The starting design is a nanobody against a phage tail protein from Pseudomonadota.

Target sequence: MQVTGRVFITVKGQRLRSKEGAKLRNFGEVERTGVEADTGVAGYKEATRIPEIECTLIHASDTSLSDLLNIKSENISFDTDTGRSYVLRGAWCTGAFELASGELNVKFQGMKCEEA

Starting nanobody: QVQLVESGGGLVQAGGSLRLSCTASGYTEGINVMAWYRQAPGKERELVAAITKGGVPNYADSVKGRFTISRDNTKNTVSLQMDSLKPEDTAVYYCNAYTDEGIGDDDDAFWGQGTQVTVSS

Predicted starting complex, target first:
């Protein structure tokens, strides 16, 4: 599932707002790719991928880049503007960098994503 | 571009142990996360354990305390030590490598062929 829009991300007790375009990917979805053969019978390629969050956090001047990079096994909350909440359990940071003062681009992956 | 070969599956009695192994070849420097998934008949494939390049393990709640994932980056091998096995652990176990090296890049996932683990009562 991809959720586009502004969200709040809670990590290590800090609640941070993202820019538009925040994504919550691979929330229990099975990707299917159709394969067409010369005989007309299509197969399916199924791919399961690790659940992840990708976003740009704003007003994050109090958030240490090293603290984000050191996330190794945390629960991360993903709260949408429409009132829906998700938790990425057993999450780790795969990458983070500063785009501009107070703006951090981050990606987390985890063991399971659940709707709270 | 990444090939994964599993071994170590088999039949074991409840309470027993097995060690799965998976060796990666090809473009292995791009591998960030290695993982084990499992799929029981009629069920969805589920993530069992994952380990980062830095050696940080994470586990599904159903296997915590019983399974141990480990990774040898010099041999490009991930292992899953499975102790205190239960009939519920019966599944095909799949090795997985995830080559996400950066923010904003599409992820590539590579899979092994699977190895059967059967835990009898």
């Amino acid at each position: 599932m991809q959720v586009t829009g502004r969200v709040f991300i809670t990590v290590k007790g800090q609640r941070l707002r993202s820019k538009e375009g925040a994504k919550l990917r691979n929330f229990g979805e099975v990707e299917r790719t159709g394969v067409e053969a010369d005989t007309g019978v299509a197969g399916y390629k199924e791919a399961t991928r690790i659940p992840e969050i990708e976003c740009t956090l704003i007003h994050a001047s109090d958030t240490s880049l090293s603290d984000l990079l050191n996330i190794k096994s945390e629960n991360i909350s993903f709260d949408t503007d429409t009132g829906r909440s998700y938790v990425l359990r057993g999450a780790w940071c795969t990458g983070a960098f500063e785009l501009a003062s107070g703006e951090l681009n981050v990606k987390f992956q985890g063991m399971k994503c659940e709707e709270a | 571009q990444v090939q994964l070969v599993e071994s170590g599956g088999g039949l074991v009695q409840a309470g027993g142990s097995l060690r799965l192994s998976c060796t990666a070849s090809g473009y292995t420097e791009g591998i960030n996360v290695m993982a084990w998934y499992r799929q029981a008949p009629g069920k969805e494939r589920e993530l069992v354990a994952a380990i980062t390049k830095g050696g940080v393990p994470n586990y599904a709640d159903s296997v915590k305390g019983r399974f141990t994932i480990s990774r040898d980056n010099t041999k490009n091998t991930v292992s899953l030590q499975m102790d205190s096995l239960k009939p519920e652990d019966t599944a095909v176990y799949y090795c997985n490598a995830y080559t996400d090296e950066g923010i904003g890049d599409d992820d590539d996932a590579f899979w092994g062929q699977g190895t059967q683990v059967t835990v009898s009562s």

Residues are numbered sequentially along each chain, not by an antibody scheme. Every structure and binding outcome here is computed, and none is measured.

The binder sits against the target's strands. Its CDR1 and CDR2 loops gather around target Trp92, where binder Asn58 also hydrogen-bonds to target Ser73 and the backbone of target Lys72. In CDR3, Ile103 rests against target Phe97 and Val106, while Asp100 and Asp107 form salt bridges with target Lys107. The framework meets target Thr48 and Met111. Each step alters the best design so far and is compared with it.

## Step 1

Q: Could N58L, Y59V and D107Q give the binder a tighter predicted hold?

A: No, a far looser one, and the starting design stays. No reliable pose emerges, so new contacts are unknown. Leucine cannot make the side-chain hydrogen bonds of binder Asn58, and glutamine cannot keep the salt bridge to target Lys107. Either loss may contribute, while binder Tyr59 only grazed target Met111.

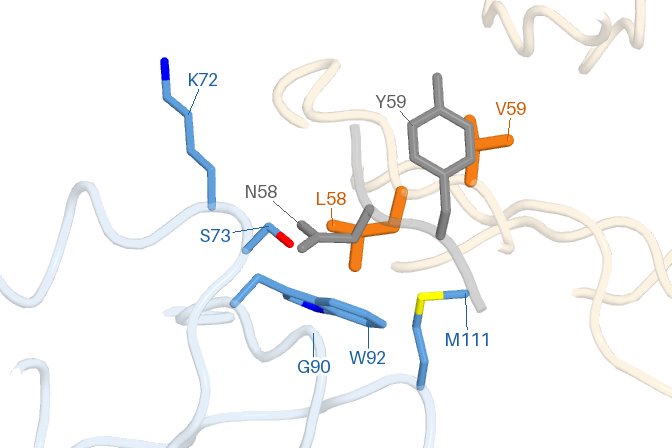
N58L and Y59V near target Lys72, Ser73, Trp92 and Met111, with old side chains gray, new ones orange and target residues blue. These views use one predicted model apiece and draw its polar contacts as dashes; the text follows the consensus of the predictions, so the two can differ.

## Step 2

Q: Do I103F and D106P compromise predicted binding?

A: No, they strengthen it, and both are carried forward. Binder Phe103 keeps isoleucine's contacts with target Glu54, Gly95, Phe97, Asn105 and Val106, and adds target Lys107. Pro106 brushes target Arg25, where aspartate had no steady partner. The broad ring may cover this patch better, and proline may stiffen CDR3.

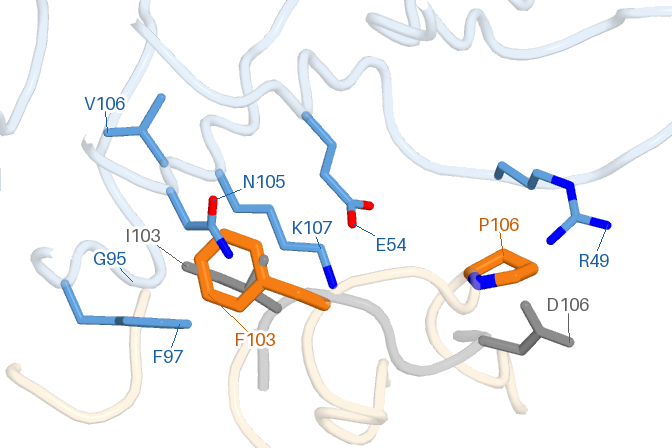
I103F and D106P with target Glu54, Phe97, Val106 and Lys107.

## Step 3

Q: Is a gain, a loss or no change expected from N32Y, D100E and P106L?

A: A loss, so none is kept. Binder Tyr32 presses more closely on target Thr94. Glu100 forms a salt bridge with target Lys107 but comes near the like charge of target Glu52. Leu106 loses touch with the target, the pose shifts, and binder Asp107 loses a hydrogen bond to target Gln109.

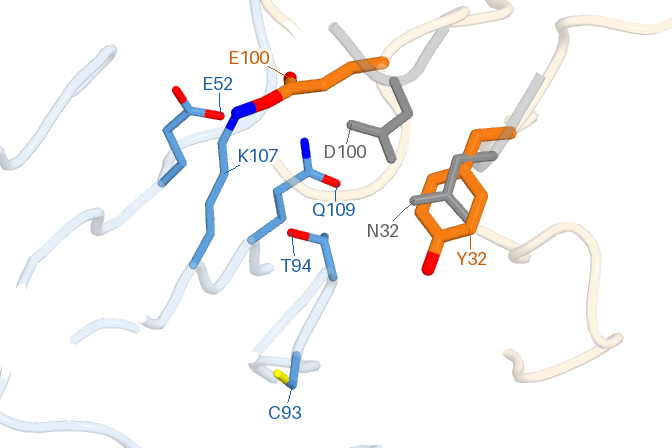
N32Y and D100E with target Glu52, Thr94 and Lys107.

## Step 4

Q: True or false: V33I, N58R, D105E and P106S weaken predicted binding.

A: True, severely, and they are dropped. The variant has no dependable pose. Binder Asn58 fitted between target Lys72, Ser73 and Trp92, where a long, positive arginine may be hard to accommodate. The other replaced residues made only light contacts, though that does not clear them.

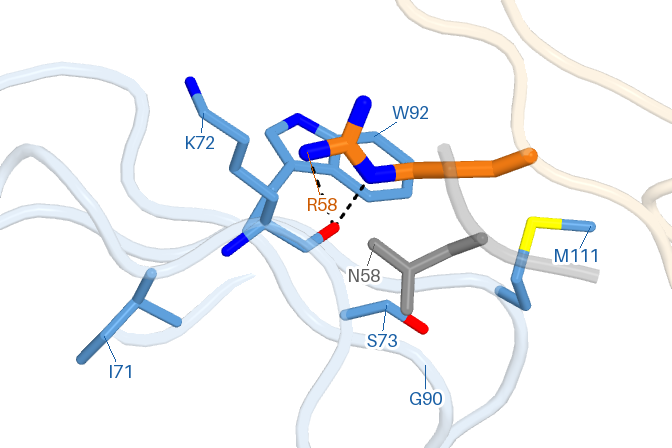
N58R with target Lys72, Ser73 and Trp92.

## Step 5

Q: Could V33I, Y98W and D100Y tighten the modelled hold?

A: No, it is much looser, and the best design so far stands. Binder Tyr98 lay against target Arg49 and Ile50 and hydrogen-bonded to the latter's backbone. Tryptophan lacks its hydroxyl, and all three replacements add bulk. Crowding is plausible, but there is no trustworthy pose to confirm it.

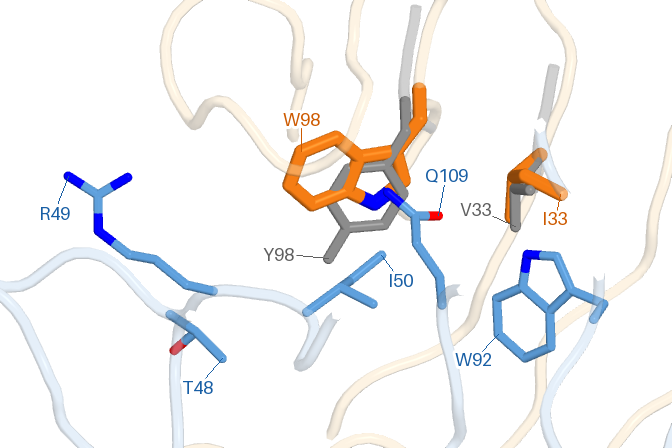
Y98W and V33I with target Arg49, Ile50 and Trp92.

## Step 6

Q: Is binding expected to suffer from V56L, Y59D and Y98F?

A: Yes, badly, so these are discarded. Again no pose is reliable. Phenylalanine keeps the ring of binder Tyr98 but removes the hydroxyl that can bond to the backbone of target Ile50. That may matter, as may the CDR2 substitutions beside target Lys72 and Met111.

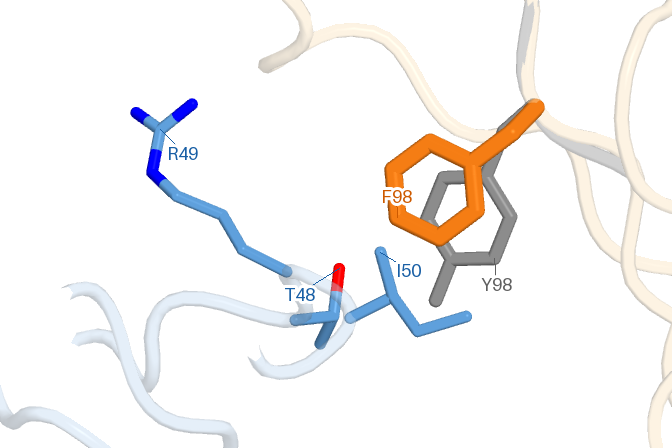
Y98F with target Thr48, Arg49 and Ile50, the variant laid onto the earlier design's pose.

## Step 7

Q: Gain, loss or no change in predicted binding from T52P, V56T and D105E?

A: A gain, and all three join the best design so far. Binder Pro52 rests on target Trp92 as threonine did, while Thr56 touches target Lys72 more lightly than valine. Glu105 trades faint contacts for a backbone hydrogen bond to target Lys107. Better-seated loops may explain the gain, though no single substitution can be credited.

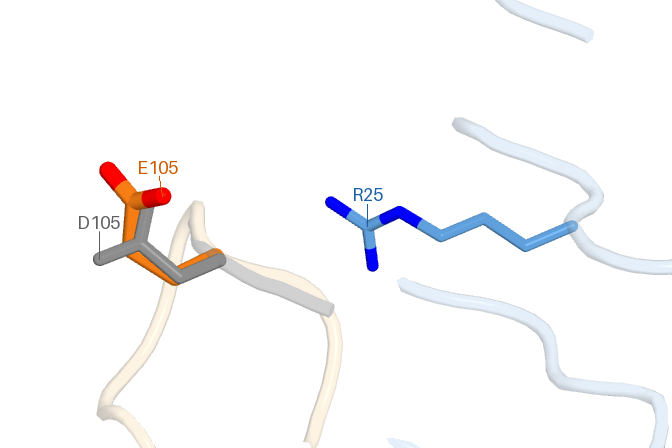
D105E with target Arg25.

## Step 8

Q: True or false: N58Q, F103Y and P106T make a weaker binder in the model.

A: True, and they are set aside. Binder Gln58 preserves asparagine's hydrogen bonds. Tyr103 adds bonds to target Thr56 and the backbone of target Cys55 but leaves target Val106, and Thr106 only skims target Arg25, where proline sat snugly. Framework Tyr37 also loses its bond to the backbone of target Ile50.

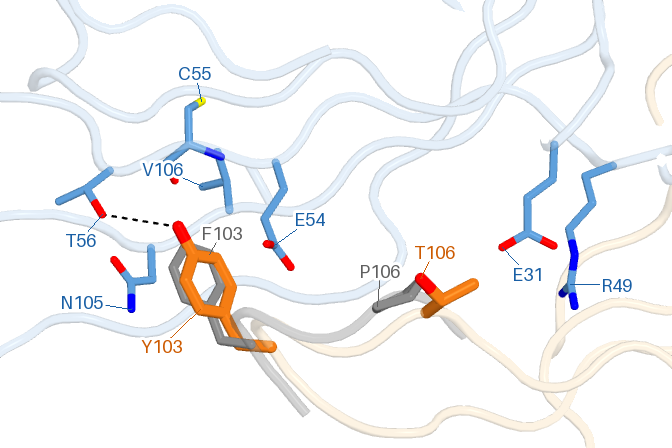
F103Y and P106T with target Arg49, Cys55, Thr56 and Val106.

## Step 9

Q: Could N32D, V33T and D100L give a tighter computed hold?

A: No, the hold stays similar, and none is kept. Binder Thr33 hydrogen-bonds to target Trp92 and Gln109, where valine offered only nonpolar contact. Asp32 still just grazes target Thr94, and Leu100 swaps a faint touch on target Lys107 for one on that threonine. The new bonds may be worth little, or be offset.

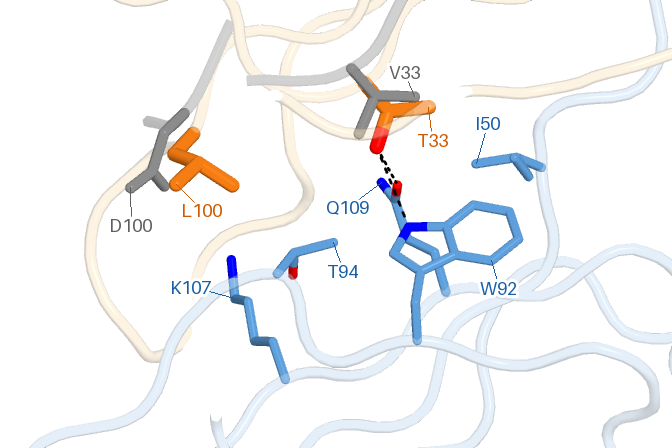
V33T and D100L with target Trp92, Thr94 and Gln109.

## Step 10

Q: Do N32T, P52L and G104K compromise modelled binding?

A: Yes, so the best design so far remains. Binder Gly104 made backbone hydrogen bonds to target Lys23, Arg25 and Glu54, whereas lysine finds no steady contact. This close approach probably favors having no side chain. Leu52 additionally reaches target Lys72 and Thr32 leaves target Thr94, while the pose shifts and binder Tyr98 and Glu105 lose their hydrogen bonds.

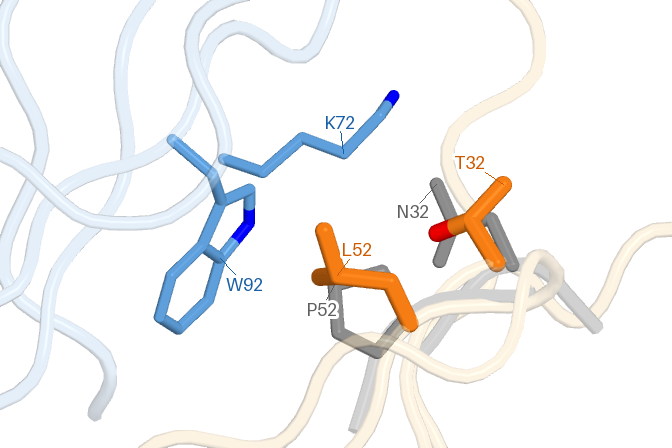
P52L and N32T with target Lys72 and Trp92, the old binder laid onto the new pose.

## Step 11

Q: Do Y59K and F103Y bring a predicted gain, loss or no change?

A: A loss, and both are dropped. Binder Lys59 brushes target Met111 just as tyrosine did. Tyr103 bonds to target Cys55 and Thr56 but gives up target Phe97 and Val106, and binder Tyr37 again loses its hydrogen bond. The added hydroxyl may draw the ring away from its nonpolar neighbors.

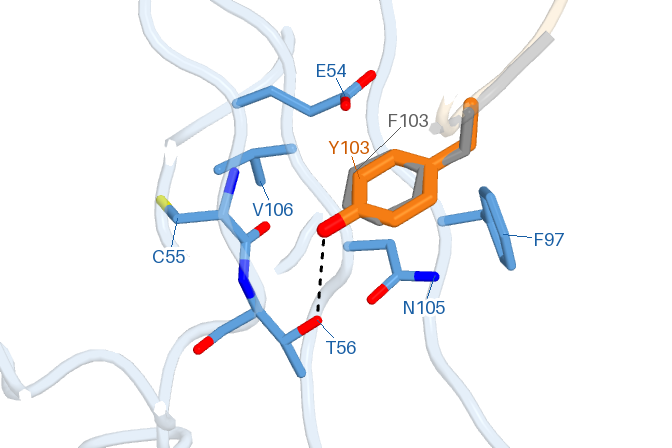
F103Y with target Cys55, Thr56, Phe97 and Val106.

## Step 12

Q: True or false: V33T, G55L, E101Q and D107N lower predicted affinity.

A: False, they raise it, and all are carried forward. Binder Asp107 sat close to the like charge of target Glu52. Neutral Asn107 hydrogen-bonds to that glutamate instead, which plausibly relieves repulsion. It gives up target Gln109 and Lys107, but binder Asp100 now pairs with the lysine, and Thr33 bonds to target Trp92 and Gln109. Leu55 and Gln101 make no steady contact, so their part is unclear.

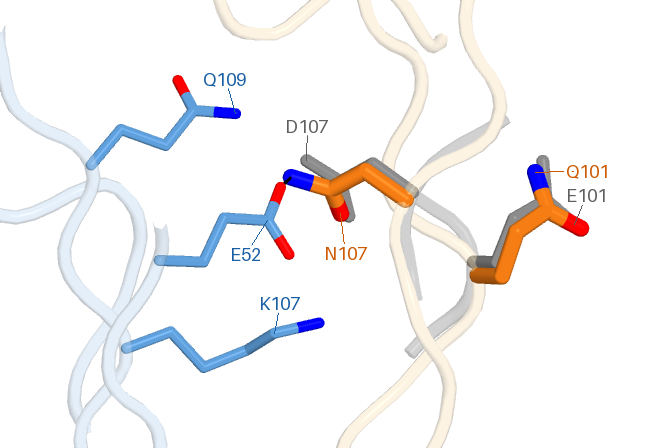
D107N and E101Q with target Glu52, Lys107 and Gln109.

## Step 13

Q: Could P52D, Y98P, F103L and N107Y give a tighter predicted hold?

A: No, a far looser one, so none is kept. Binder Asp52 still meets target Trp92, but Pro98 loses the bond to target Ile50, and Tyr107 loses those to target Arg49 and Glu52. Leu103 touches only target Leu99 and Asn105, abandoning most of the patch that phenylalanine covered.

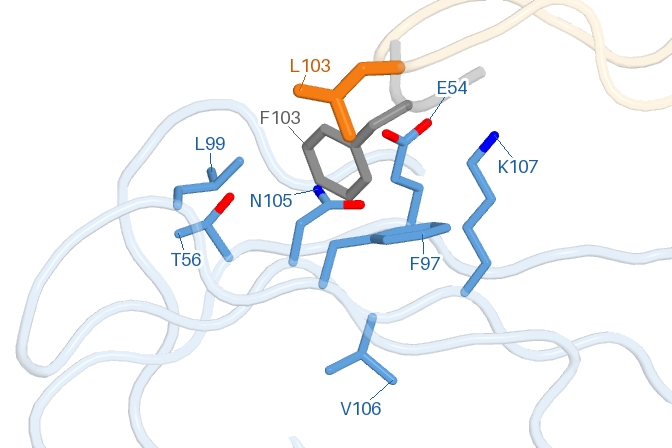
F103L with target Phe97, Leu99, Asn105 and Val106.

## Step 14

Q: Do P52Q, G102L and N107H harm computed binding?

A: Yes, greatly, and they are discarded. Binder Gln52 stays on target Trp92, and Leu102 adds contact with target Gly95 and Phe97. His107, however, turns to target Lys107 and gives up the bonds to target Arg49 and Glu52. Binder Phe103 loses contact with that lysine, and Thr33 its bond to target Trp92.

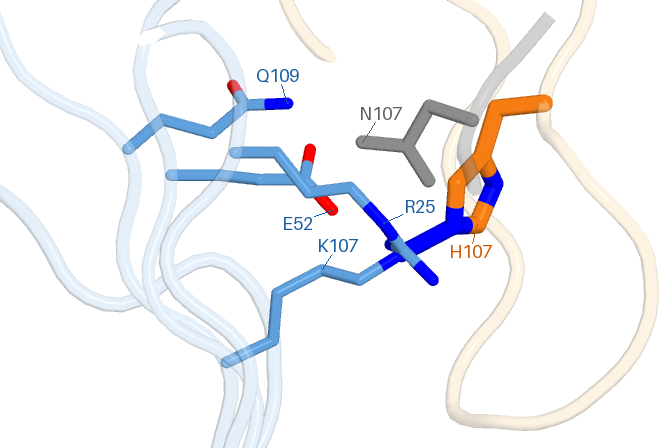
N107H with target Glu52, Lys107 and Gln109.

## Step 15

Q: Gain, loss or no change in the model from Y98V, F103Y and E105D?

A: A large loss, leaving the best design so far in place. Binder Val98 no longer reaches target Ile50, Tyr103 leaves target Phe97 and Val106, and Asp105 lacks the backbone bond to target Lys107. Binder Tyr37 loses its hydrogen bond, as in the earlier Tyr103 variants. A new salt bridge from binder Asp108 to target Arg49 apparently cannot compensate.

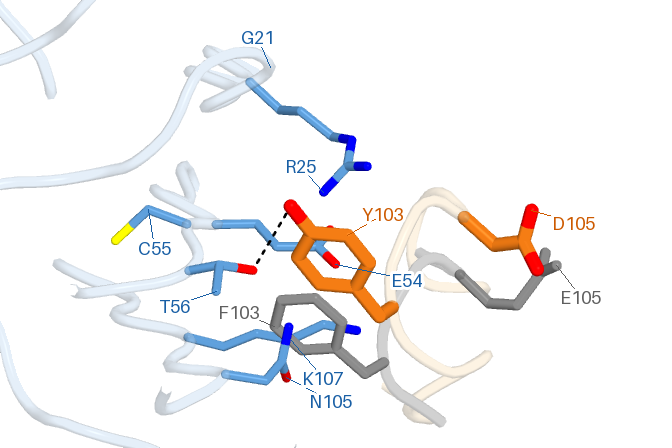
F103Y and E105D with target Arg25, Thr56 and Lys107.

## Step 16

Q: True or false: T33I, T56E, E105K and N107K weaken expected binding.

A: True, by a wide margin, and they are dropped. Binder Ile33 leans on target Ile50 but lacks threonine's hydrogen bonds, while Glu56 still rests on target Lys72. The two new lysines lose their predecessors' bonds and only graze target Arg25 and Arg49, whose positive charge may repel them.

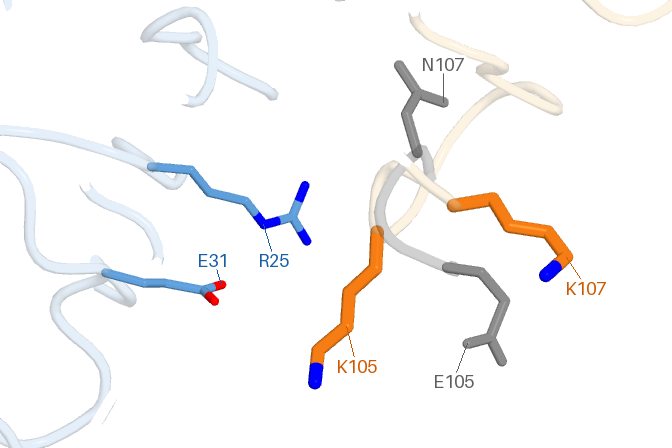
N107K and E105K with target Arg25 and Glu31, the old binder laid onto the new pose.

## Step 17

Q: Could P52T, D100L, P106E and N107S tighten the predicted hold?

A: No, it loosens, and none is kept. Binder Glu106 gains a salt bridge with target Arg49 but approaches the like charge of target Glu31. Leu100 trades its salt bridge for contact with target Phe97, and Ser107 bonds only to target Glu52. Thr52 stays on target Trp92, while binder Phe103 loses target Glu54, Cys55 and Lys107.

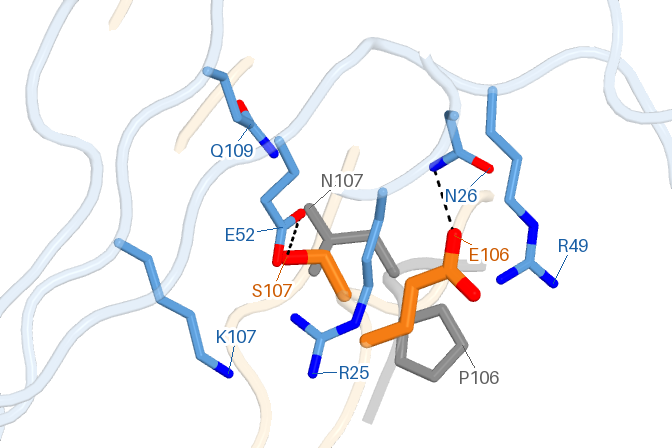
P106E and N107S with target Arg25, Arg49 and Glu52.

## Step 18

Q: Do I31L, P52T, P106D and A109V compromise predicted binding?

A: Yes, so they are set aside. Binder Asp106 forms a salt bridge with target Arg25, Thr52 and Val109 keep their predecessors' partners, and Leu31 makes no steady contact. Binder Phe103 and Asn107 lose some packing. The contacts explain little, though losing both prolines may loosen the loops.

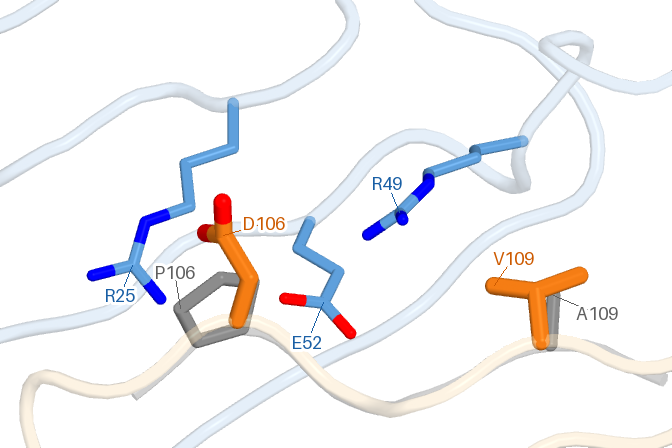
P106D and A109V with target Arg25, Arg49 and Glu52.

## What this target wants

The best design overall comes from step 12 and carries V33T, T52P, G55L, V56T, E101Q, I103F, D105E, D106P and D107N. It is predicted to bind far better than the start, with moderate confidence in the modelled interface.

Final nanobody: QVQLVESGGGLVQAGGSLRLSCTASGYTEGINTMAWYRQAPGKERELVAAIPKGLTPNYADSVKGRFTISRDNTKNTVSLQMDSLKPEDTAVYYCNAYTDQGFGEPNDAFWGQGTQVTVSS

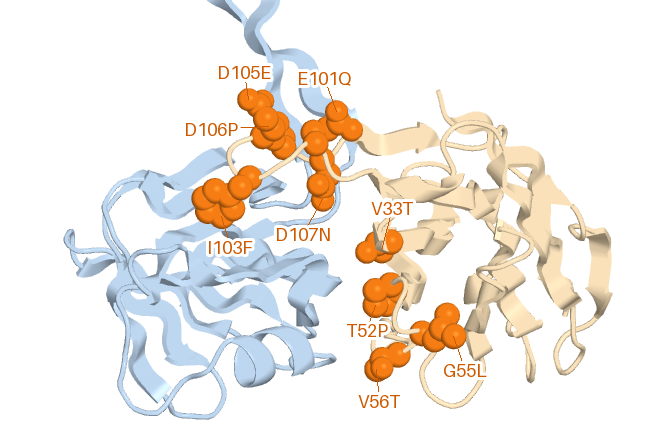
The whole final complex, with the target pale blue, the binder pale orange and side chains that differ from the start as orange spheres.

Because substitutions came in groups, preferences at single positions are inferences. In the binder's CDR3, the predictions favor phenylalanine at 103 against target Phe97 and Val106, glycine at 104 for close backbone bonding, and a small, neutral amide at 107 beside target Glu52. They also favor tyrosine at 98 bonding to the backbone of target Ile50, and the final design keeps Asp100 paired with target Lys107.

Around target Trp92, they favor asparagine at binder position 58 and a small residue such as threonine at 33. Prolines at binder positions 52 and 106 appear useful too, since every variant replacing either fares worse.

The predictions argue against tyrosine at binder position 103, bulky residues at 107, and lysines in the CDR3 stretch facing the target's arginines. An extra hydrogen bond or salt bridge tends to bring no predicted benefit when existing contacts are lost along with it.